# Reading nanobody substitutions against a beta-lactamase hydrolase-like protein

The target is a beta-lactamase hydrolase-like protein from Alphaproteobacteria, possibly just one domain of it.

Target sequence: MQDIKHITPDFAVSPQIAPVQLAELKAAGFTTVICNRPDHEDAGQPSFAEIKAAAQASGLEALHIPVTPGQTTKYDVVAFDTAVTTAQGKVLAYCRTGARAQSLFAAIRG

The binder is a 114-residue nanobody, numbered sequentially rather than by an antibody scheme.

Starting sequence: QVQLVESGGGLVQAEGSLRLSCLVSGDIEDALIIGWYRQAPGKQREFVARIAINGDISYADSVRGRFTISKDNSKKTLYLQMGSLQPEDTAVYYCRLLDDRVYWGQGTQVTVSS

The predicted pose of the binder on its target:
């Protein structure tokens, strides 16, 4: 997997992923994918529904916590903390570049 | 600046019970998330239980049904009632609060002998 940035042993961020990558993520040891991107942010962006379907087919959990750049709410932070805290294994969070996902993790990392 | 002080740890026999307390220097009612983590020797710190600002409670699978998290806003205290304790529950237990940032307590040792 190119462009995956491992932040901790159990958490990584990346730019947008494609549905075909979910099987590879499962094989690499991830159990959970978090999408921090609203649908229709860029032309050609896979919808969250497409990512979720591919994740389910590969045995991964997929969660949607969409954050518009610069508009993170306290509820987004709570949802993100819950998803990471209760995940059964390693989490990959993605957005367009990975930056939003990394900022959310920084907000909950102590 | 929020400070968290855990108490109530100790040595207990298997199948025993303990109640942990976490005293918070700030108002715990407005915390986005408040909860308990633990760290056993040689392991990473792991989630135990938490209460979110909307009232939702979550437990790690390993403690569900045995541990109960609660809080008393007037006493500024978070509790963890631990029952049916097993040697695998031996760890330092930490209080965690998420508000403007993450705050951790110093920890309290729980040791469960067989």
């Amino acid at each position: 997997m190119q462009d995956i940035k491992h932040i901790t042993p159990d958490f990584a961020v990346s730019p947008q992923i494609a549905p075909v990558q979910l099987a590879e993520l499962k094989a690499a040891g991830f159990t959970t994918v978090i999408c921090n991107r609203p649908d229709h942010e860029d032309a050609g962006q896979p919808s969250f529904a497409e990512i979720k379907a591919a994740a389910q087919a590969s045995g991964l959990e997929a969660l949607h916590i969409p954050v518009t750049p610069g508009q993170t709410t306290k509820y987004d932070v709570v949802a993100f903390d819950t998803a990471v805290t209760t995940a059964q294994g390693k989490v990959l969070a993605y957005c367009r570049t990975g930056a939003r996902a990394q900022s959310l993790f920084a907000a909950i990392r102590g | 600046q929020v400070q968290l002080v855990e108490s109530g740890g100790g040595l207990v026999q298997a199948e025993g019970s303990l109640r942990l307390s976490c005293l918070v220097s700030g108002d715990i009612e407005d915390a986005l998330i408040i909860g308990w983590y633990r760290q056993a020797p040689g392991k990473q710190r792991e989630f135990v239980a938490r209460i979110a600002i909307n009232g939702d409670i979550s437990y790690a699978d390993s403690v569900r049904g045995r541990f109960t998290i609660s809080k008393d806003n007037s006493k500024k205290t978070l509790y963890l009632q631990m029952g049916s304790l097993q040697p695998e529950d031996t760890a330092v237990y930490y209080c965690r609060l998420l508000d403007d940032r993450v705050y951790w307590g110093q920890g309290t040792q729980v040791t469960v002998s067989s």

The target's site centers on a helical stretch carrying Lys74, Val77, Val78, Asp81, Thr82, Thr85 and Thr86, alongside the C-terminal residues Ala107 to Gly110. All structures and binding effects here are computed estimates that only experiments could confirm.

Each variant is built on and compared with the best design so far, called the reference. Substituted residues always belong to the nanobody.

## Ile33→Val/Ser58→Asn/Val102→Thr

Ile33 in CDR1 rests against target Val78 and Asp81, Ser58 in CDR2 grazes Thr86, and Val102 in CDR3 lies against Ile108 and Gly110. The combined change seems to help predicted binding, and this variant becomes the reference.

Val33 only brushes Asp81, but Asn58 settles against Thr86, Thr102 hydrogen-bonds to the Ile108 backbone, and nanobody Leu98 gains contact with Ile108. Threonine offers valine's shape with a hydroxyl, which plausibly suits exposed backbone, though no single substitution can take the credit.

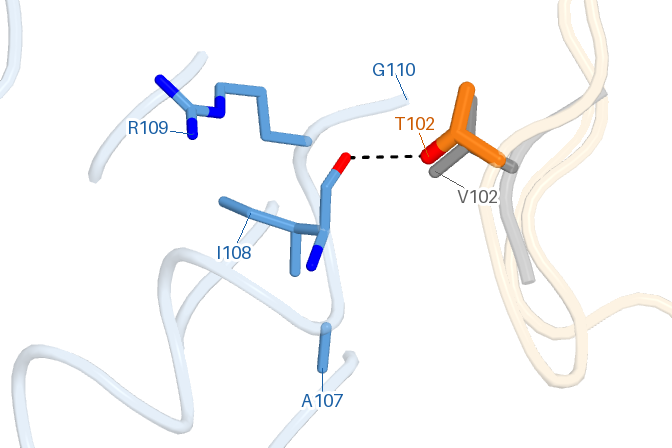
Val102→Thr beside target Ala107 to Gly110, with the old side chain gray, the new one orange and target residues blue. Dashes in these pictures mark polar contacts in a single prediction; the text counts only contacts that most of the models share.

## Arg96→Gly

Arg96 in CDR3 forms a salt bridge with target Asp81 and a hydrogen bond to the Ile108 backbone. For this binder, Arg96→Gly is predicted to hinder binding severely.

No reliable bound arrangement emerges. Glycine can supply neither interaction, which suggests that arginine's link between the helix and the C-terminal segment anchors the complex.

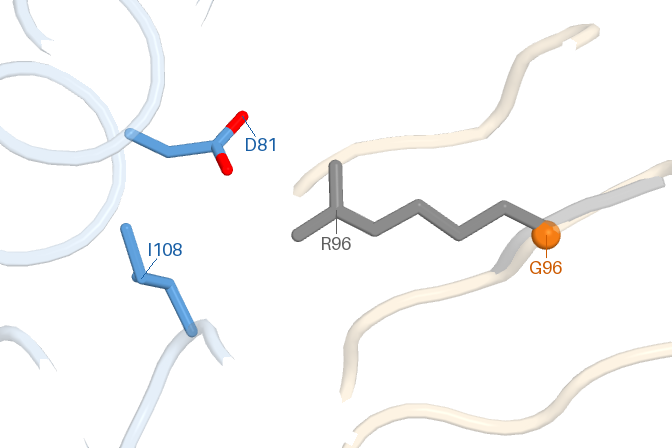
Arg96→Gly overlaid on the reference pose, with target Asp81 and Ile108.

## Arg101→Lys

Arg101 in CDR3 only skims target Ala107. Arg101→Lys leaves the nanobody an about equally good binder in the prediction, so the reference stays.

Lys101 has no consistent target contact, while framework Gln44 picks up target Pro9. A charge-preserving swap at the interface's edge probably has little to disturb.

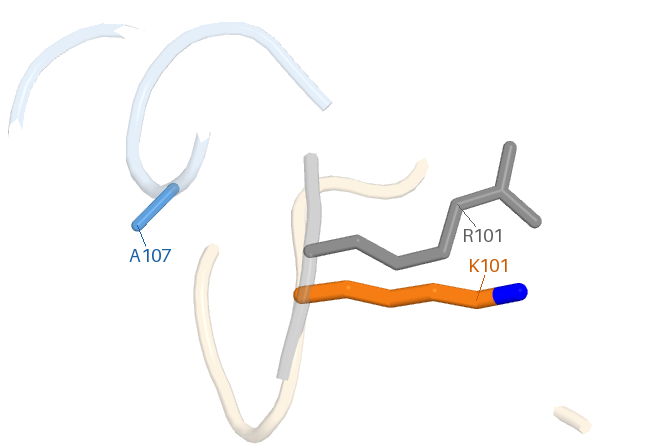
Arg101→Lys near target Ala107.

## Thr102→Tyr

Thr102 hydrogen-bonds to the backbone of target Ile108. What is modeled here is a much larger side chain, and it appears to impair binding greatly.

Tyr102 lies against Arg109 and Gly110 without that hydrogen bond, and nanobody Leu98 loses its contact with Asp81. The ring likely holds its hydroxyl too far out and unsettles the neighboring loop.

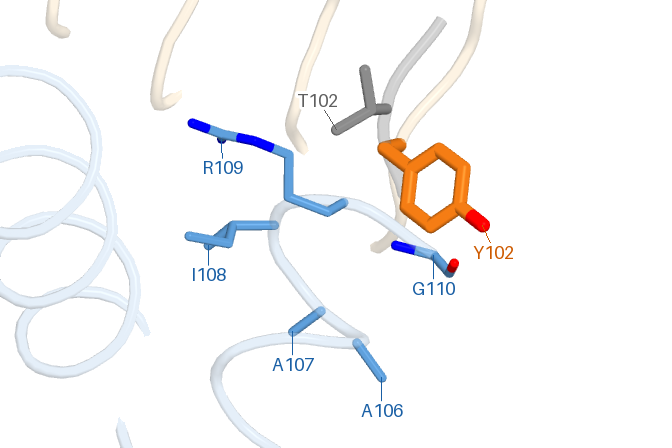
Thr102→Tyr beside target Ala106 to Gly110.

## Leu32→Phe/Arg96→Lys/Arg101→Pro

Leu32 in CDR1 sits against target Lys74, Val77 and Val78, Arg96 links Asp81 to Ile108, and Arg101 grazes Ala107. Probably, these substitutions leave the nanobody binding far less tightly, going by the prediction.

Lys96 keeps arginine's interactions, Phe32 loses Val77 as Leu98 picks it up, and Pro101 has no stable contact. Thr102's backbone hydrogen bond disappears. Proline may distort CDR3, but the cause is not isolated; keeping the salt bridge is evidently not enough.

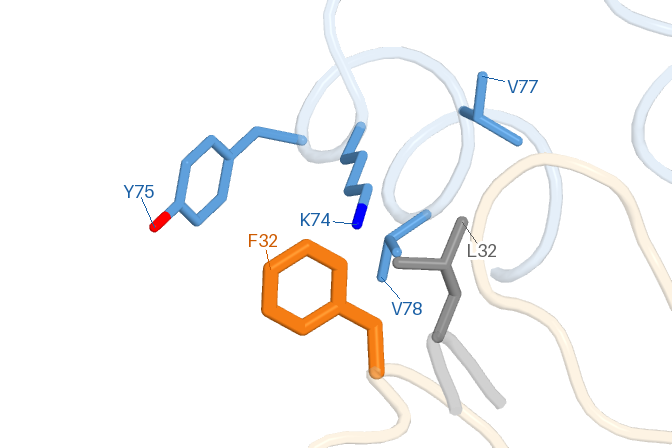
Leu32→Phe with target Lys74, Tyr75, Val77 and Val78.

## Ala52→Met/Arg96→Leu/Leu98→Arg

Ala52 in CDR2 lightly touches target Val78, Arg96 pairs with Asp81, and Leu98 in CDR3 nestles against Asp81 and Ile108. The triple change seems to hurt predicted binding badly.

The complex has no dependable pose. Arginine at 98 apparently cannot make up for its removal at 96, although the bulkier Met52 could also contribute.

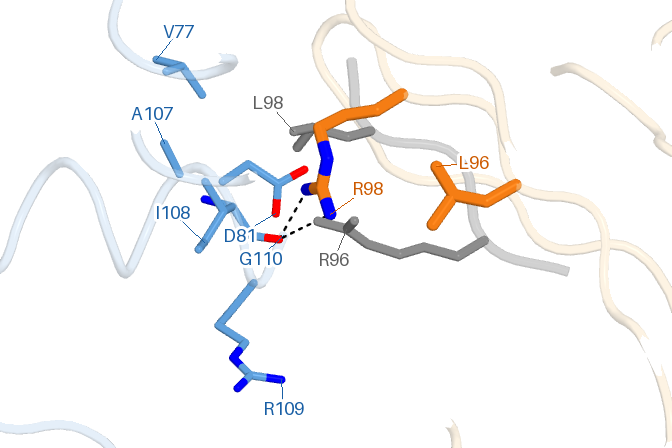
Leu98→Arg and Arg96→Leu with target Val77, Asp81 and Ala107 to Gly110.

## Leu98→Tyr

Leu98 fits against both Asp81 and Ile108 of the target. For this binder, Leu98→Tyr is expected to hinder binding sharply.

This substitution alone leaves the docking uncertain. The likely explanation is a space shaped for leucine's branched aliphatic side chain, which a long, flat ring fits poorly.

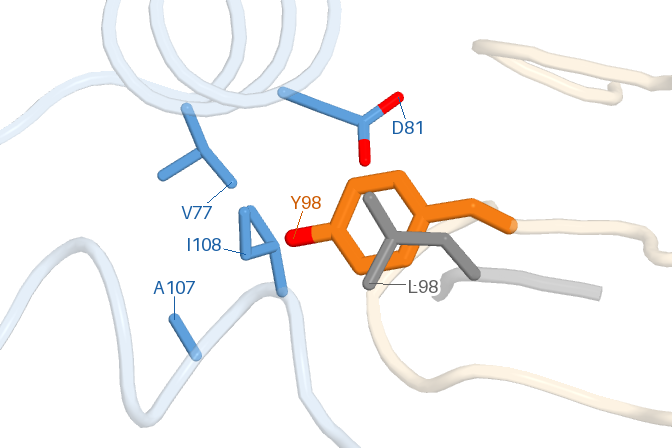
Leu98→Tyr with target Val77, Asp81, Ala107 and Ile108.

## Arg96→Leu/Leu98→Val/Thr102→Val

All three original residues contact target Ile108, and Arg96 and Leu98 also engage Asp81. These substitutions leave the nanobody a much weaker predicted binder.

No convincing complex forms in the model. Purely hydrocarbon side chains cannot pair with a carboxylate or hydrogen-bond to backbone, so this patch probably needs more than hydrophobicity.

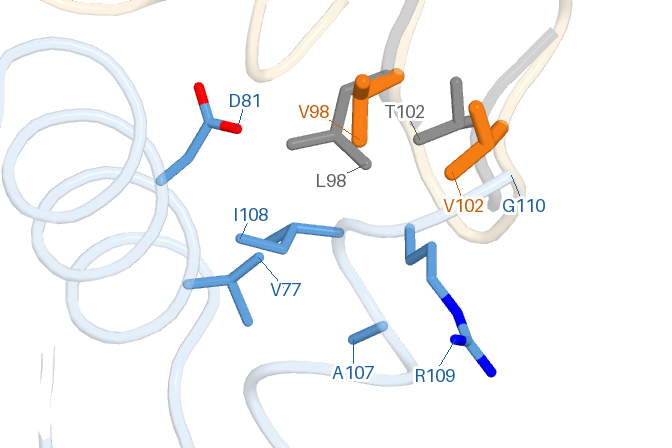
Thr102→Val and Leu98→Val overlaid on the reference pose, with target Val77, Asp81 and Ala107 to Gly110.

## Leu32→Val/Leu98→His/Thr102→Ile

Leu32 covers target Lys74, Val77 and Val78, Leu98 meets Asp81 and Ile108, and Thr102 bonds to the Ile108 backbone. Modeled together, the substitutions appear to impair binding heavily.

The pose becomes unreliable even with Arg96 intact. Shorter reach at 32, a polar ring at 98 and the missing hydroxyl at 102 are all plausible causes.

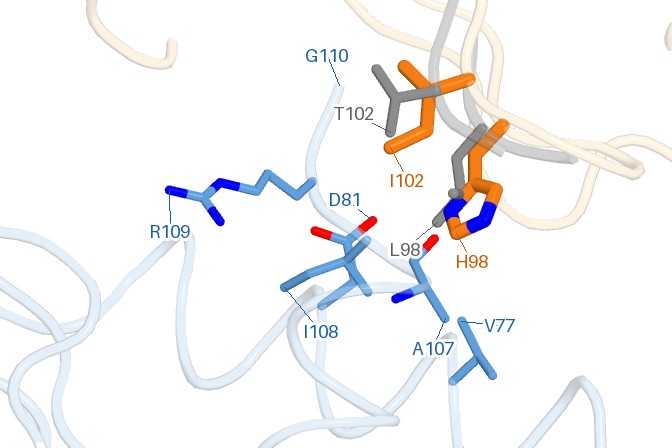
Thr102→Ile and Leu98→His with target Val77, Asp81 and Ala107 to Gly110.

## Leu32→Gly/Ala52→Thr/Thr102→Ile

Leu32 and, more faintly, Ala52 touch the target around Val78, while Thr102 holds the Ile108 backbone. The prediction is that this set probably leaves the nanobody binding much less tightly.

The pose shifts. Gly32 only grazes Lys74 and Val78, Thr52 skims Val78 and Thr82, and Ile102 leans on Ile108 and Arg109 without the hydrogen bond. Leu98 loses Ile108. A new salt bridge from nanobody Asp99 to target Lys74 apparently cannot compensate.

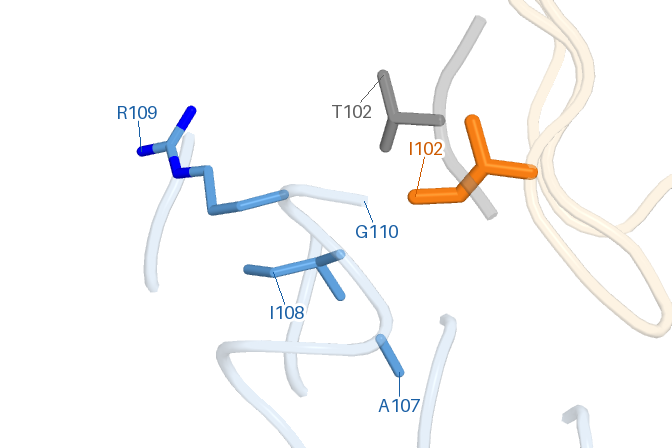
Thr102→Ile beside target Ala107 to Gly110.

## Arg50→Phe/Arg96→Gly/Leu98→Ser

Arg50 in CDR2 forms a salt bridge with target Asp81 and both touches and hydrogen-bonds to Thr82. Arg96 and Leu98 each span Asp81 and Ile108. The change seems to hurt computed binding severely.

No trustworthy pose remains, presumably because Asp81 loses its positive partners. Arg96→Gly is already very damaging alone, so this says little about the other substitutions.

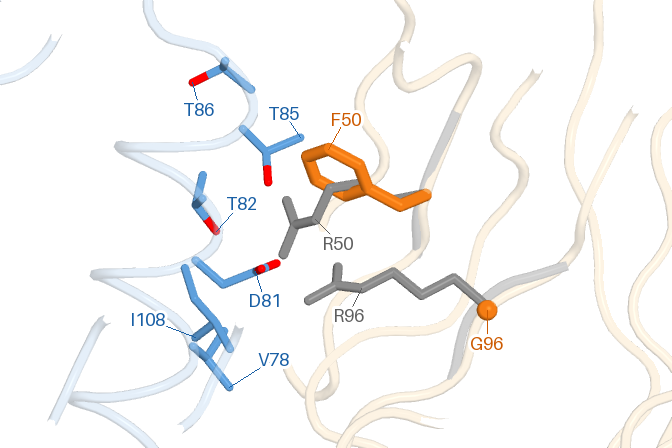
Arg50→Phe and Arg96→Gly overlaid on the reference pose, with target residues including Asp81, Thr82 and Ile108.

## Arg50→Lys

Arg50 engages target Asp81 through its charge and Thr82 through packing and a hydrogen bond. For this binder, Arg50→Lys helps predicted binding, and it is carried forward in the new reference.

Lys50 makes the same interactions, so the contacts do not explain the gain. Its smaller charged tip may simply fit more easily beside Arg96.

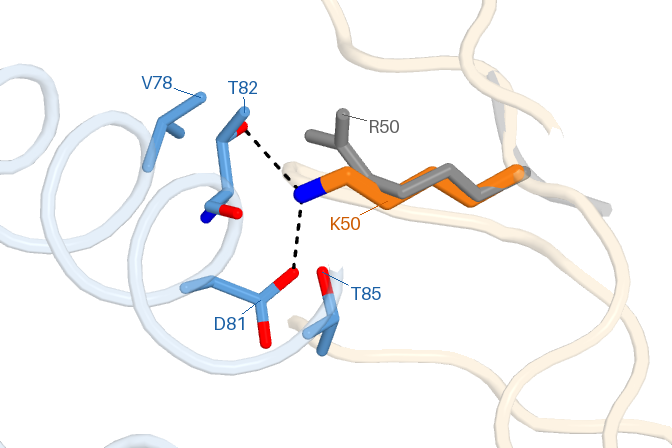
Arg50→Lys with target Val78, Asp81, Thr82 and Thr85.

## Leu32→Val/Ile53→Gly/Leu98→Lys

In this reference, Leu32 rests on target Lys74 and Val78, Ile53 in CDR2 brushes Val78, and Leu98 contacts Asp81 and Ile108. The substitutions leave a far weaker binder in the model.

The nanobody finds no well-defined placement. An extra positive charge near Asp81 apparently does not offset the nonpolar packing given up across these positions.

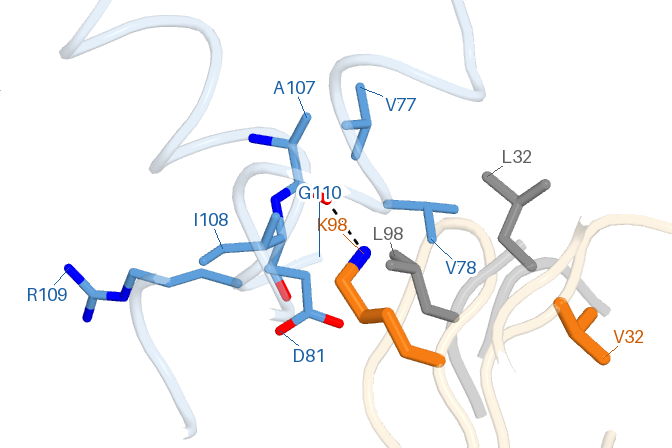
Leu98→Lys and Leu32→Val with target residues including Val78, Asp81 and Ile108.

## Asn58→Gly

Asn58 lies against target Thr86. What is modeled in this case is removal of its side chain, and it appears to impair binding, though less drastically than the losses at 96 or 98.

Gly58 makes no lasting contact. That suggests Asn58 provides useful secondary packing, although glycine's flexibility may also carry a cost.

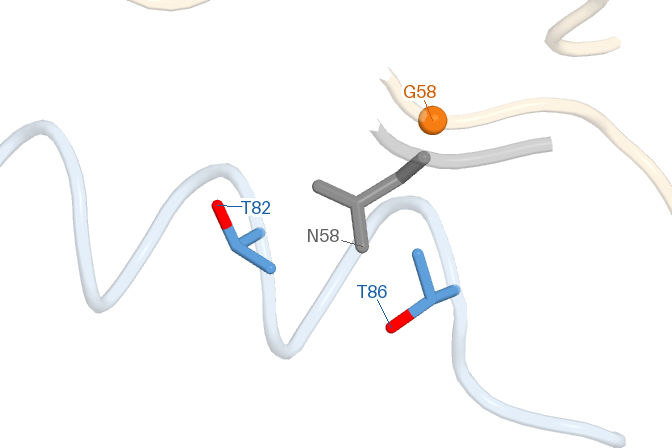
Asn58→Gly with target Thr82 and Thr86.

## Arg101→Lys, revisited

In the current reference, Arg101 has no persistent target contact. Probably, Arg101→Lys leaves the nanobody binding about as tightly in the model, and it is not adopted.

Lys101 just grazes target Ala107. This faint contact comes and goes with either side chain, so it likely contributes little.

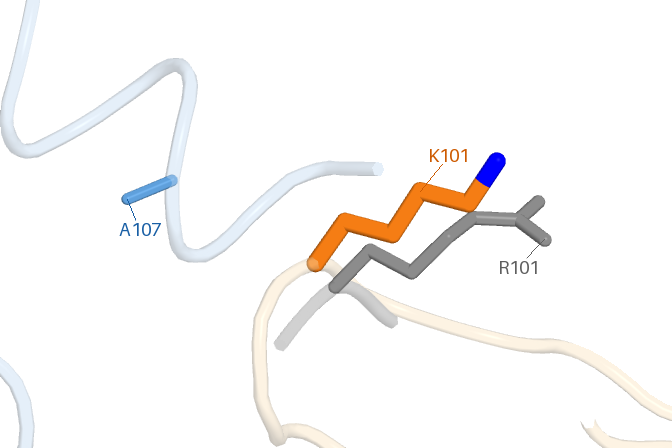
Arg101→Lys with target Ala107.

## Leu32→Trp/Asn58→Arg/Leu98→Thr

Leu32 contacts target Lys74 and Val78, Asn58 meets Thr86, and Leu98 sits against Asp81 and Ile108. This change seems to hurt predicted binding greatly.

The model cannot place the nanobody with confidence. Tryptophan and arginine may crowd the edges while threonine underfills the center, but their effects cannot be separated.

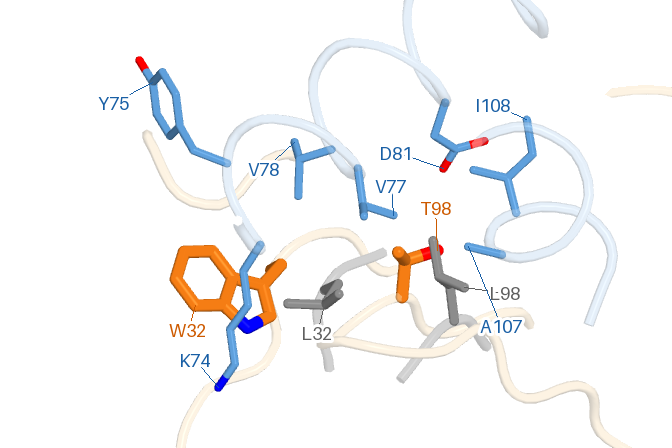
Leu32→Trp and Leu98→Thr with target residues including Lys74, Val78, Asp81 and Ile108.

## Arg96→Tyr

Arg96 still ties target Asp81 to the Ile108 backbone. For this binder, Arg96→Tyr hinders computed binding markedly.

Tyr96 only brushes Asp81, with neither salt bridge nor backbone hydrogen bond. A neutral hydroxyl on a rigid ring seems a poor stand-in for a flexible, charged donor.

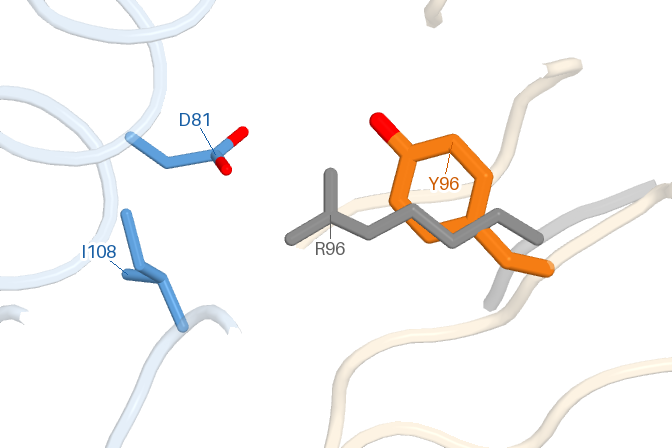
Arg96→Tyr with target Asp81 and Ile108.

## Arg96→Trp

The starting point is again Arg96's grip on target Asp81 and Ile108. Arg96→Trp is expected to leave the nanobody a much weaker binder.

Trp96 makes only glancing contact with Asp81, Ile108 and Arg109, while Leu32 loses Val78 and Leu98 loses Asp81. Besides lacking the charge, the indole probably pushes neighboring contacts apart.

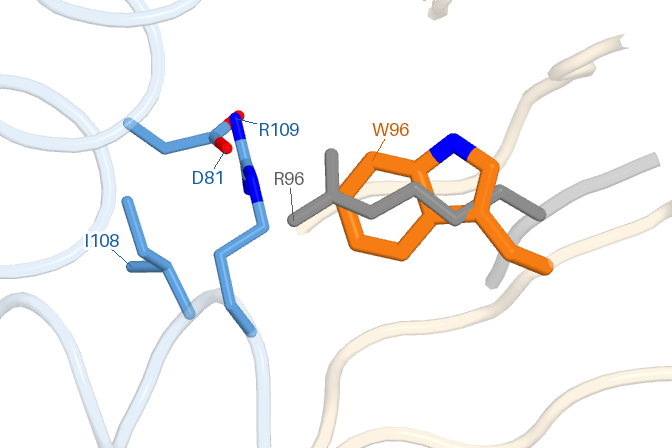
Arg96→Trp with target Asp81, Ile108 and Arg109.

## Ile34→Leu/Lys50→Arg/Asp100→Leu

Ile34 in CDR1 and Asp100 in CDR3 have no regular target contact, while Lys50 engages Asp81 and Thr82. Modeled as a set, these substitutions appear to impair binding, so the reference stays.

Leu34 remains out of contact, and Arg50 keeps the polar interactions but leans on Thr85 instead of Thr82. Leu100 reaches Lys74, Leu98 gains Val77, and Thr102 adds a hydrogen bond to the Ala107 backbone. These extra contacts do not explain the decline. Undoing the favorable Lys50 may contribute.

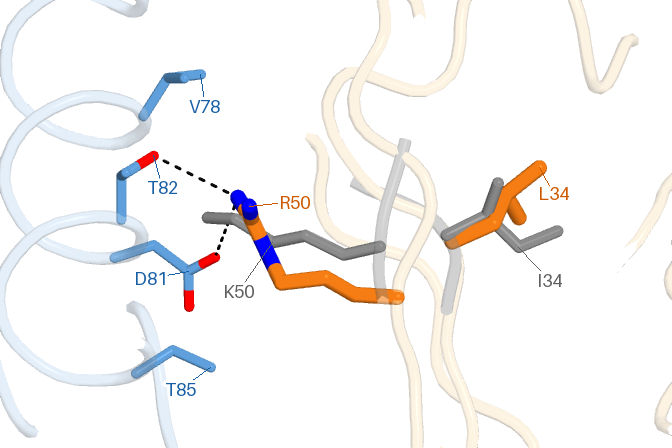
Lys50→Arg and Ile34→Leu with target Val78, Asp81, Thr82 and Thr85.

## What this target wants from a binder

The best design carries Ile33→Val/Arg50→Lys/Ser58→Asn/Val102→Thr. It is predicted to bind far better than the starting nanobody, with moderate confidence in the modeled interface.

Final sequence: QVQLVESGGGLVQAEGSLRLSCLVSGDIEDALVIGWYRQAPGKQREFVAKIAINGDINYADSVRGRFTISKDNSKKTLYLQMGSLQPEDTAVYYCRLLDDRTYWGQGTQVTVSS

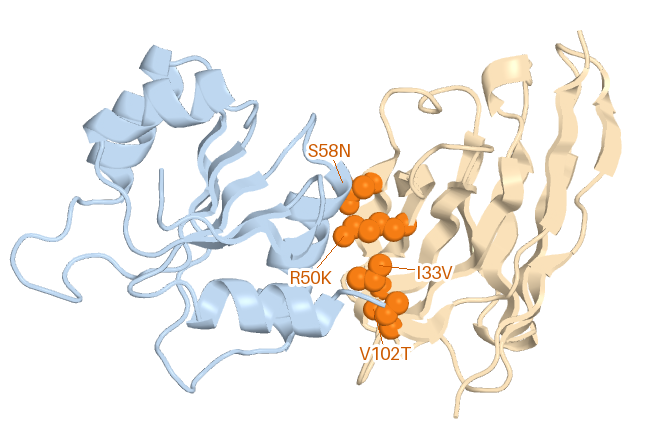
The whole final complex, with the target pale blue, the binder pale orange and side chains that differ from the start as orange spheres.

The predictions favor positive charges around target Asp81. At nanobody position 50, lysine is preferred over arginine and also engages Thr82. At 96, arginine reaches both Asp81 and the Ile108 backbone; every neutral replacement fares much worse, and lysine appears only in a poorly performing combination.

Around that core, they favor leucine at 98 against Asp81 and Ile108, a small hydrogen-bonding threonine at 102, and asparagine at 58 against Thr86. Leu32 over Lys74 and Val78 looks worth keeping, although it is never changed alone. Framework Gln44, Phe47, Asp61 and Trp104 also contact target Pro9, Thr85, Gln88 and Gly110, respectively, but their importance is untested. Position 101 accepts arginine or lysine.

The predictions argue against aromatic rings at 96, 98 or 102, glycine at 58 or 96, and giving up the central interactions for extra contacts at the rim.